The surface that this nanobody covered on its target, a DUF4116 domain-containing protein from Acinetobacter kyonggiensis, was mostly helical, with a tyrosine and several other hydrophobic side chains set among acidic and basic ones. Every structure and binding effect described here was a computer prediction, and none was measured.

Target sequence: MALRKDGMAIRDILNPTSSMCLMAIENNPMSIQFIDNPSKDLCEYAVKLRPYAIQYIDVYYEDLWMKAVEQRAYVIQFLKEYSEKILKYALHCNPLSLKYIKKEFQSEVIINFALSKDATMKKYIR

Starting nanobody: DVQLVESGGGLVQPGGSLRLSCAASESIISINNMAWYRQGPGEQRELVAVILVGGDTVYADSVKGRFTISRDNAKNMVYLLMSNLRPEDTAVYYCNRPNSDPWGQGTQVTVSS

Predicted structure:
């Protein structure tokens, strides 16, 4: 199997071994979307290589979200449930993150925090 | 071209230990993720362990708890400490940067009574 050359090919492998999953992730971290119930270690590896892989990780790991946002704040657009901590951290890392925070997550607390970092962000309030 | 040379393999009894070494011809260990792979008789080459630039490590399930990857940036070396070896660990072991060709010669590990 040529996972080293095309990690997305993991989607065609029934019951892949952990070694196959690691090789797929090394090639293309987005291949995690095709791995059933990935371990936390595997999720951390994928996100470290590419923060946008977080969008395909269904289990919520707060520490992993903190790392993903620190690497690329705009991944906040993929947050599935309101978390004041993660939202504030995204705005702390980059106030322009407000542009990518869903309307339903723009609570008064979040809006005030964003404006305290950069008042020009008011144009992204929804 | 950077050369990676594996060493430290040998014949060992089940339950034994070995430490594999990977020497690099240039100072590339500190700036790359590094990995150990193995290829057993009639098997496909498989990833065994990874050490990230930041020091985090990831292991295949088959070796977790028995193998430890480490590196020494000053010596430009990567290591694989293998303990509690089993016959199924018999393979040629290779180190490389992930997603990189070519491969070195590797080092043979044989676990046999």
């Amino acid at each position: 199997m040529a996972l080293r050359k095309d990690g997305m090919a993991i989607r065609d492998i029934l019951n892949p071994t952990s070694s196959m999953c690691l090789m797929a992730i090394e090639n293309n971290p987005m291949s995690i979307q095709f791995i059933d119930n990935p371990s936390k270690d595997l999720c951390e590896y994928a996100v470290k290589l590419r923060p946008y892989a977080i969008q395909y990780i269904d289990v919520y790991y707060e520490d992993l979200w903190m790392k993903a946002v620190e690497q690329r704040a705009y991944v906040i657009q993929f947050l599935k449930e309101y978390s004041e901590k993660i939202l504030k951290y995204a705005l702390h890392c980059n106030p322009l993150s407000l542009k990518y925070i869903k309307k339903e997550f723009q609570s008064e607390v979040i809006i005030n925090f964003a404006l305290s970092k950069d008042a020009t962000m008011k144009k992204y309030i929804r | 071209d950077v050369q990676l040379v594996e060493s430290g393999g040998g014949l060992v009894q089940p339950g034994g230990s070995l430490r594999l070494s990977c020497a690099a011809s240039e100072s590339i260990i500190s700036i790359n993720n590094m990995a150990w792979y193995r290829q057993g008789p009639g098997e496909q080459r498989e990833l065994v362990a990874v050490i990230l630039v930041g020091g985090d490590t990831v292991y295949a399930d088959s070796v977790k708890g028995r193998f430890t990857i480490s590196r020494d940036n000053a010596k430009n070396m990567v290591y694989l400490l293998m303990s509690n070896l089993r016959p199924e660990d018999t393979a040629v072991y290779y180190c490389n940067r992930p997603n990189s060709d070519p491969w070195g010669q590797g080092t043979q590990v044989t676990v046999s009574s």

Residues are numbered sequentially along each chain, not by an antibody scheme. At the start, the binder's CDR2 lay over target L22, Y45 and K48, while CDR3 reached target R4 and E26. The framework added contacts with these and other residues, including target S18, S19, M23 and D41. All swaps were in the binder, and each round was built on and compared with the best design so far.

Round 1 swapped L to D at position 52, D to Q at 56 and N to M at 99. In CDR2, L52 had rested against target Y45 and K48, and D56 had grazed K48. In CDR3, N99 had hydrogen-bonded to the target backbone at E26. Predicted affinity was lower, so the starting design stayed. The variant could not be placed reliably, leaving the cause open, though it had given up both a hydrophobic contact and a polar side chain.

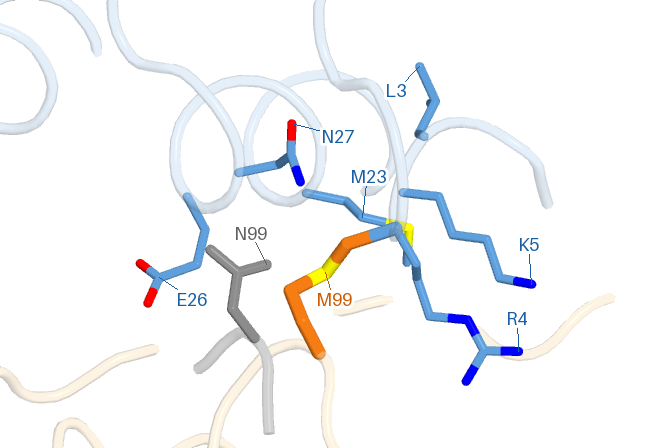
N to M at position 99 near target R4, E26 and N27, with the old side chain gray, the new one orange and target residues blue. Each close-up shows one of several predicted models, with close polar atoms joined by dashes; the text goes by what most predictions agree on, which may be fewer bonds.

Round 2 tried D to E at position 56, V to P at 58 and N to Y at 99. V58 had sat against target L22 and Y45, with D56 at the edge of K48 and N99 bonded to E26. The set was expected to reduce affinity sharply and was dropped. No trustworthy complex emerged. Proline may have distorted the CDR2 strand, or tyrosine may have been too bulky.

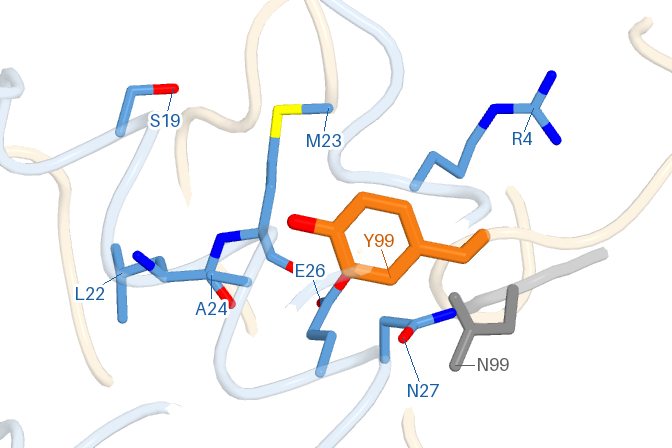
N to Y at position 99, overlaid on the earlier pose near target R4, M23 and E26.

In round 3 the swaps were L to S at position 52, S to P at 100 and D to S at 101. Besides L52's contacts with target Y45 and K48, S100 had brushed target R4 and D101 had formed a salt bridge with it. Predicted affinity fell a long way, and the swaps were discarded. The binding mode was uncertain, but less hydrophobic surface, a missing charge and a stiffer CDR3 were all possible causes.

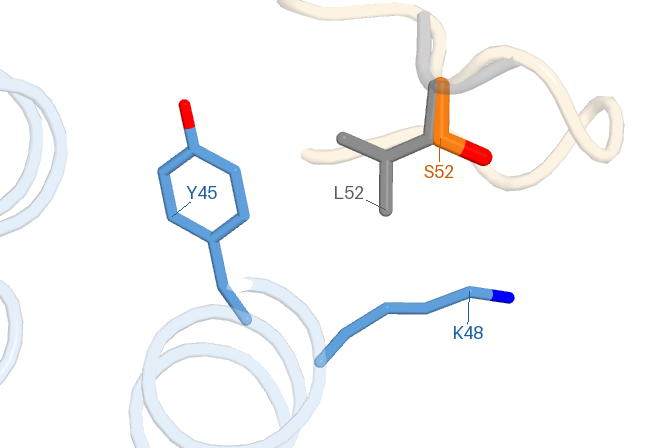
L to S at position 52, overlaid on the earlier pose beside target Y45 and K48.

Round 4 combined S to R at position 30 and P to H at 98. S30, in CDR1, had made no lasting contact, while P98 in CDR3 had leaned on target E26. The pair was expected to enhance affinity, and the variant became the best design so far. R30 stayed clear of the target and H98 only skimmed E26, but binder N99 now lay against target R4. Removing proline may have let CDR3 settle differently, although the two swaps could not be separated.

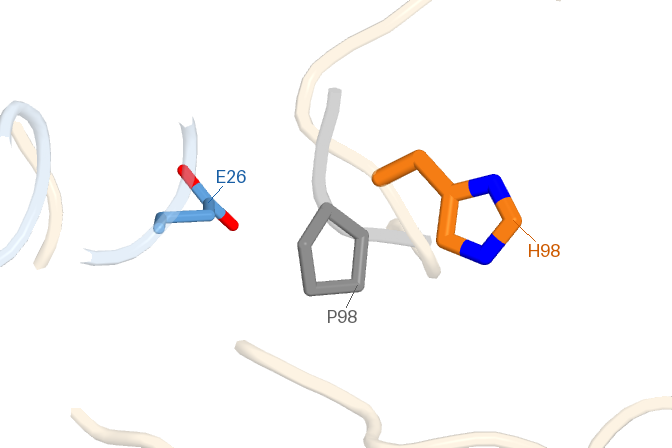
P to H at position 98 beside target E26.

Round 5 brought D to L at position 56, S to G at 100 and D to E at 101. In the new model, D56 had no stable contact, and S100 and D101 only grazed target R4. Predicted affinity was much higher, and all three swaps were carried forward. L56 nestled against target E44 and K48, G100 made a backbone hydrogen bond to R4, and E101 lightly touched R4 and K5. Binder N99 left R4, while framework Y37 gained a hydrogen bond to it and close contact with both R4 and E26. Leucine probably suited the hydrocarbon stems of the charged side chains, and glycine may have helped the backbone turn toward R4, but no swap could be credited alone.

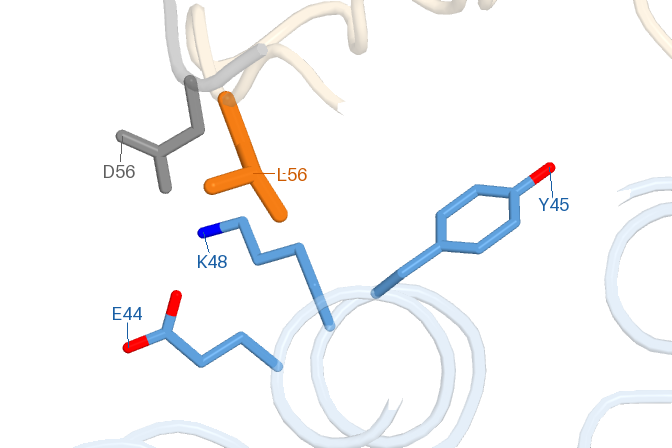
D to L at position 56 beside target E44, Y45 and K48.

Round 6 changed L to M at position 52, Y to M at 59 and G to Y at 100. L52 had covered target Y45 and K48, Y59 had just reached L22, and G100 had bonded to R4. A large drop in affinity was predicted, and nothing was kept. With no dependable structure, one guess was that tyrosine could not adopt the glycine's backbone shape.

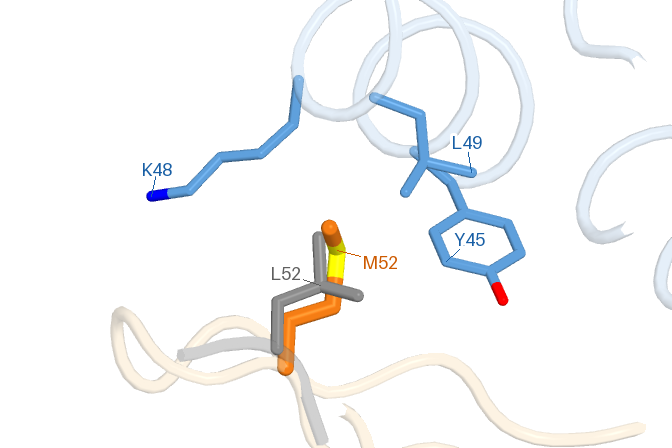
L to M at position 52 near target Y45, K48 and L49.

In round 7 the swaps were V to M at position 50, L to N at 52 and R to S at 97. V50 and L52 had shared target Y45, and the backbone of R97 had hydrogen-bonded to target R4. These too were expected to reduce affinity greatly and were set aside. The model gave no clear placement. A longer side chain next to a newly polar one may have spoiled the fit around Y45.

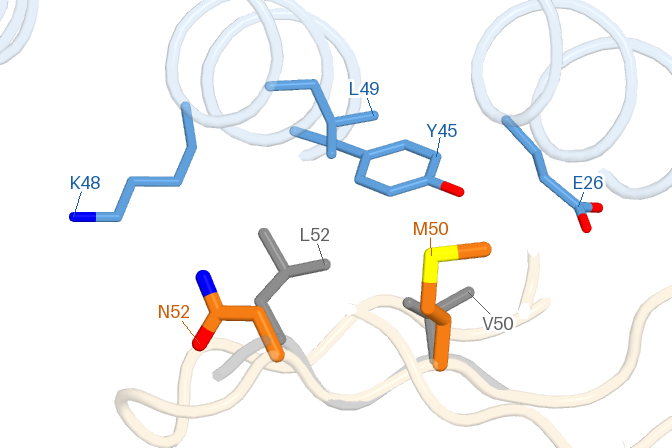
L to N at position 52 and V to M at 50, overlaid on the earlier pose near target Y45, K48 and L49.

Round 8 paired L to A at position 52 with H to I at 98. In the design from round 5, H98 lay against target E26, Y45 and L49 and hydrogen-bonded to Y45, which L52 also touched. Predicted affinity was far lower, and the pair was rejected. The pose was unresolved, but alanine offers little surface and isoleucine has no side-chain hydrogen bond, so both could have loosened the hold on Y45.

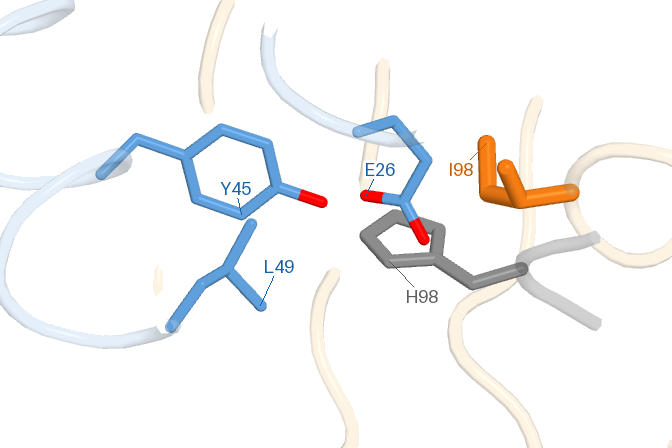
H to I at position 98 near target E26, Y45 and L49.

Round 9 tested H to A at position 98 and N to S at 99. H98 had spanned target E26, Y45 and L49, and N99 had been hydrogen-bonded to E26, with both backbones involved. The change was expected to reduce affinity and was not kept. A98 reached only E26, S99 merely brushed R4, E26 and N27, and binder Y37 no longer pressed against E26. The smaller side chains seemed too short to hold these contacts.

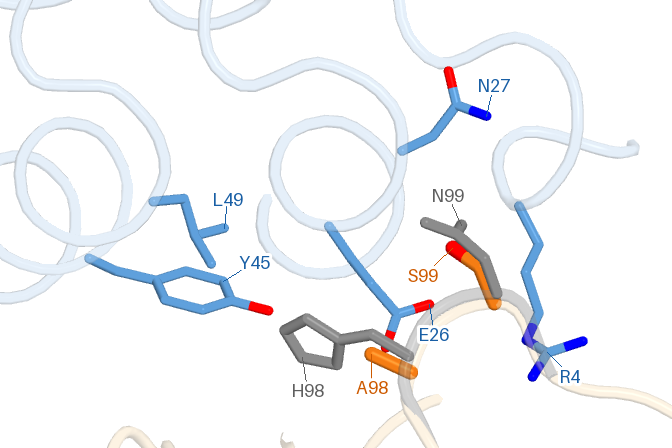
H to A at position 98 and N to S at 99 near target E26, N27 and Y45.

Round 10 made a single swap, N to H at position 99, replacing the asparagine bonded to target E26. Predicted affinity dropped steeply, so N99 stayed. No credible complex was obtained. Histidine can also form hydrogen bonds, which suggested that asparagine's particular size and geometry mattered here.

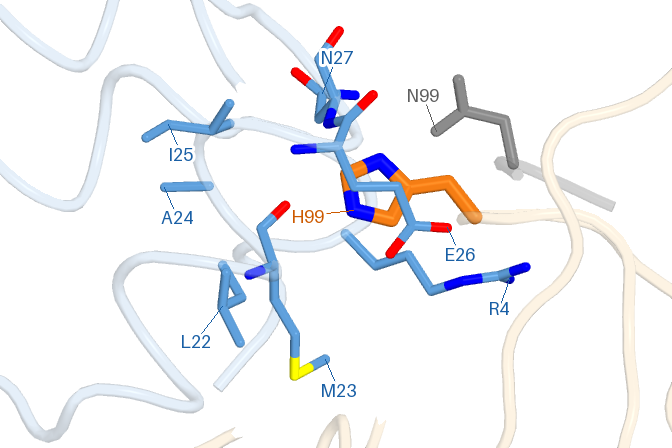
N to H at position 99, overlaid on the earlier pose near target R4, E26 and N27.

Round 11 swapped M to I at position 34, H to P at 98 and N to S at 99. M34 in CDR1 had been out of contact, whereas H98 and N99 had held target E26, with H98 also reaching Y45 and L49. The variant had lower predicted affinity and was dropped. I34 made no contact, P98 met only E26, S99 grazed R4 and E26, and binder Y37 again eased away from E26. The resemblance to round 9 pointed to the CDR3 pair as the likely cause.

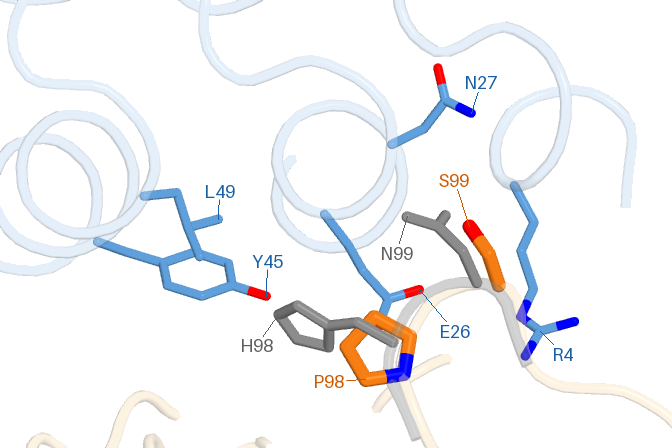
H to P at position 98 and N to S at 99 near target E26, Y45 and L49.

In round 12 the only swap was A to G at position 35, a CDR1 residue with no persistent target contact. Predicted affinity was higher, making this the best design so far. G35 also stayed off the target, but framework E46 now lay against target S19 and framework L47 against E26. The effect appeared indirect, perhaps because losing a methyl group let neighbouring side chains settle closer.

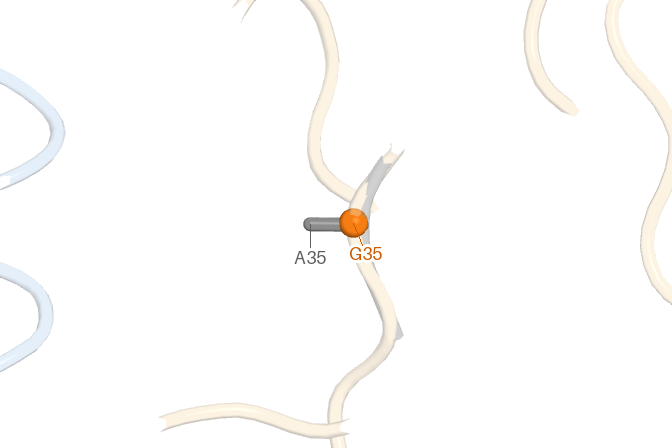
A to G at position 35, with no target residue near enough to be drawn.

Round 13 combined V to A at position 50 with L to F at 56. V50 had touched target Y45, and L56 had lain along E44 and K48. Predicted affinity was essentially unchanged, so the round 12 design stayed. A50 still met Y45, and F56 added Y45 to the leucine's contacts. Both swaps may have been neutral, or the larger ring may have offset the smaller alanine.

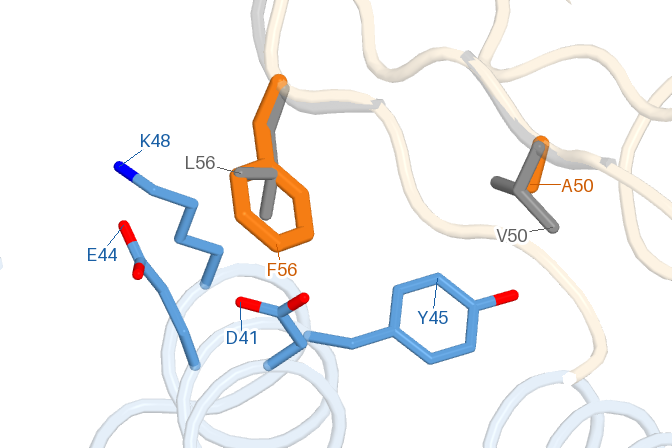
L to F at position 56 and V to A at 50 near target E44, Y45 and K48.

Round 14 tried N to Y at position 96 and G to E at 100. N96 had skimmed target R4, and G100 had bonded to it through the backbone. The swaps were expected to reduce affinity and were not adopted. Y96 lay against target E26 and hydrogen-bonded to it, E100 kept the backbone bond, binder E101 gained a salt bridge with R4, and binder Y37 gained contact with M23. However, Y37 lost its hold on E26, and binder E46 lost a hydrogen bond to S19. The new tyrosine may have displaced Y37 from a more valuable interaction.

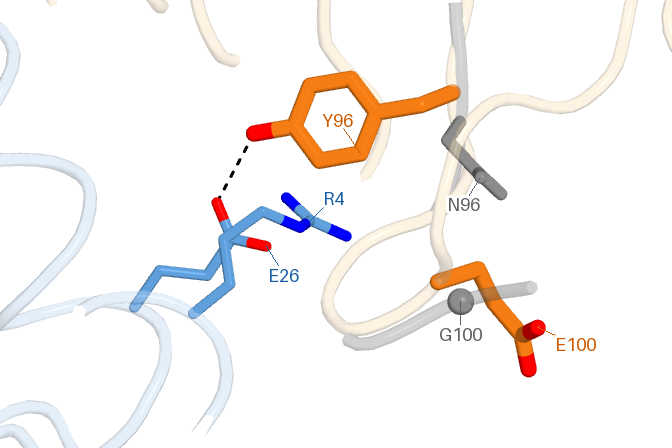
N to Y at position 96 and G to E at 100 near target R4 and E26.

In round 15 the swaps were V to L at position 50, which had faced target Y45, and L to V at 56, which had faced E44 and K48. Affinity was predicted to be much lower, and both were discarded. The complex could not be modelled with certainty. Both positions were still hydrophobic, so shape was the likelier problem.

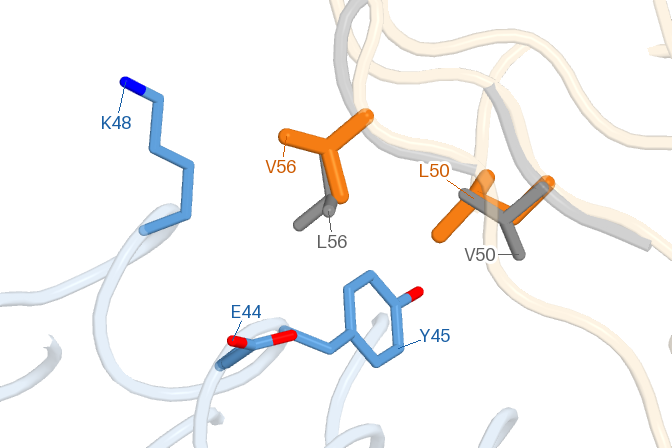
L to V at position 56 and V to L at 50, overlaid on the earlier pose near target E44, Y45 and K48.

Round 16 changed only L to I at position 56, where leucine had rested on target E44 and K48. This was expected to reduce affinity substantially, so L56 stayed. I56 had no sustained contact. Binder Y37 lost its hydrogen bond to R4 and its close fit with E26, and H98 traded its bond to Y45 for one to the E26 backbone. Isoleucine, like valine, branches next to the backbone, and it probably could not lie along the target as leucine and phenylalanine did.

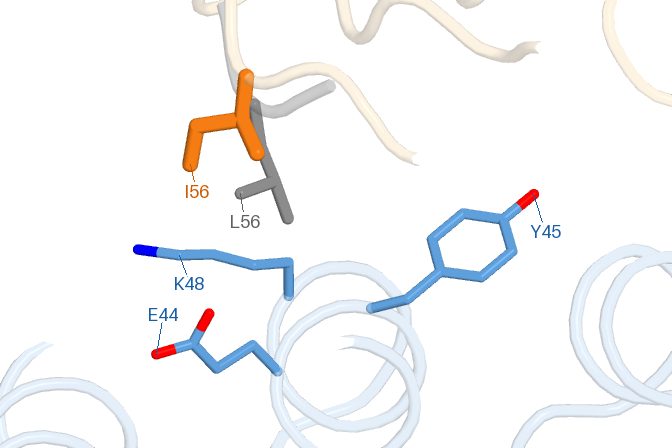
L to I at position 56 beside target E44, Y45 and K48.

Round 17 paired L to E at position 52 with N to Y at 99. L52 by now touched target L49 as well as Y45 and K48, and N99 was still bonded to E26. Predicted affinity was far lower, and neither swap was kept. No reliable arrangement was found. A charge on a largely hydrophobic patch and a bulky ring in place of asparagine could each have been responsible.

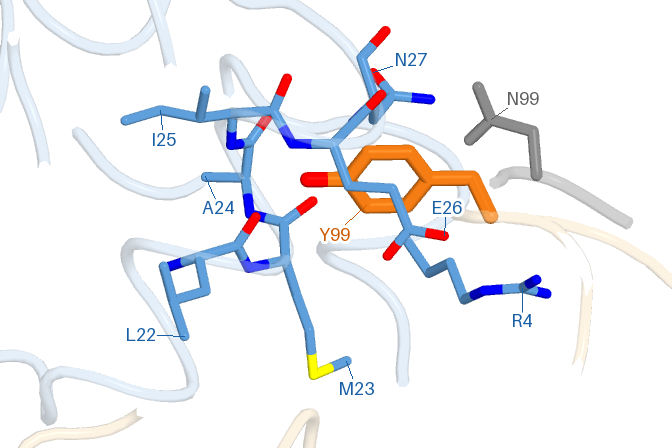
N to Y at position 99, overlaid on the earlier pose near target R4, E26 and N27.

Round 18 swapped just L to T at position 52, removing the leucine that covered target Y45, K48 and L49. A large loss of affinity was predicted, and L52 was retained. T52 reached only Y45. Binder L56 gained contact with Y45 and H98 bonded to the E26 backbone, but Y37 lost its grip on R4 and its close fit with E26. The shorter, more polar side chain apparently left the patch underfilled and let the interface shift.

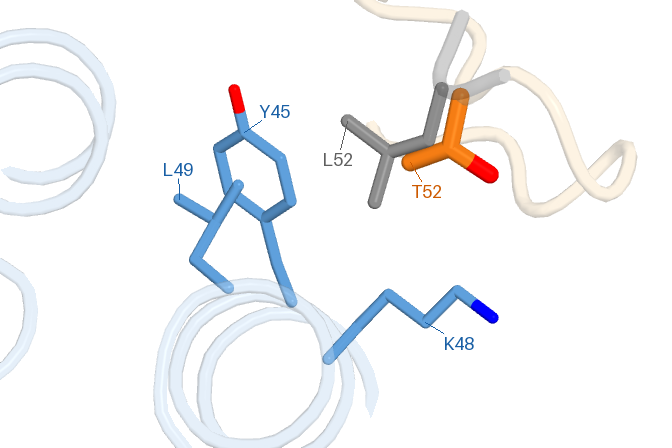
L to T at position 52 beside target Y45, K48 and L49.

Round 19 made the swaps L to A at position 52, V to I at 58 and R to P at 97. L52 had covered target Y45, K48 and L49, V58 had met L22 and Y45, and R97 had bonded to R4 through its backbone. The combination was expected to reduce affinity heavily and was dropped. Its pose remained uncertain. Shortening L52 fitted the previous round's result, though the other swaps could also have contributed.

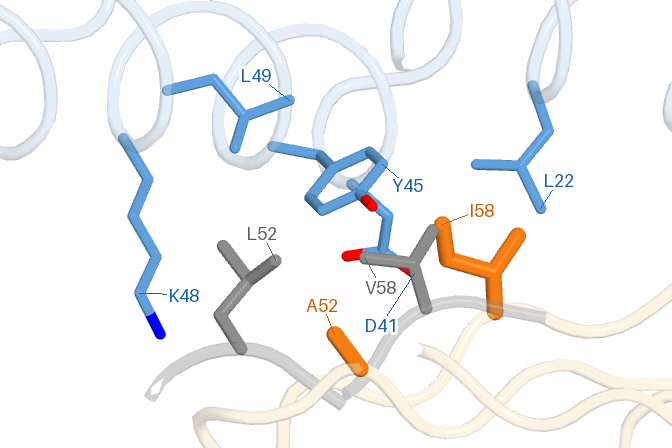
V to I at position 58 and L to A at 52 near target L22, Y45 and K48.

The best design overall came from round 12, with a confidently modelled interface and much higher predicted affinity than the start. It carried S to R at position 30, A to G at 35, D to L at 56, P to H at 98, S to G at 100 and D to E at 101.

Final nanobody: DVQLVESGGGLVQPGGSLRLSCAASESIIRINNMGWYRQGPGEQRELVAVILVGGLTVYADSVKGRFTISRDNAKNMVYLLMSNLRPEDTAVYYCNRHNGEPWGQGTQVTVSS

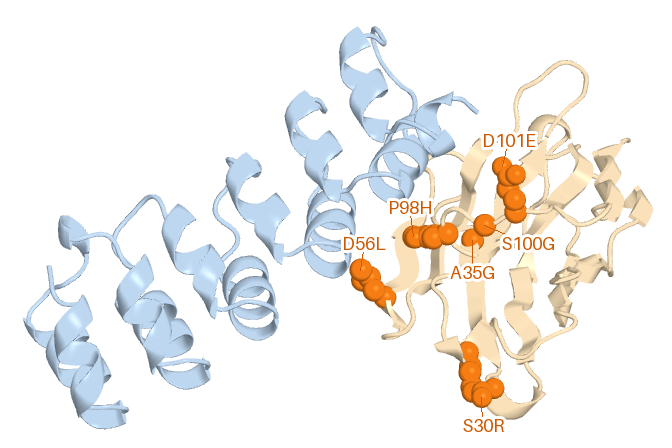
The whole final complex, with the target pale blue, the binder pale orange and side chains that differ from the start as orange spheres.

The predictions favored a well-fitted hydrophobic CDR2 around target Y45, formed by binder V50, L52, L56 and V58. Every variant that replaced L52 fared worse, although only threonine was tested alone. Position 56 suited leucine against target E44 and K48, and tolerated phenylalanine when paired with A50.

Around target R4 and E26, the models favored precise polar contacts. Binder H98 linked E26 to Y45 and L49, N99 bonded to E26, the backbones of R97 and G100 held R4, and E101 formed a salt bridge with K5. In the framework, Y37 bridged R4 and E26, E46, L47 and D61 held the stretch from target S18 to M23, and K64 paired with target D41. Glycine at position 35 helped without touching the target.

The changes to avoid, by these predictions, were small or polar residues at position 52, side chains branched next to the backbone at 56, replacing the H98 and N99 pair, and added bulk that might push binder Y37 away from target E26.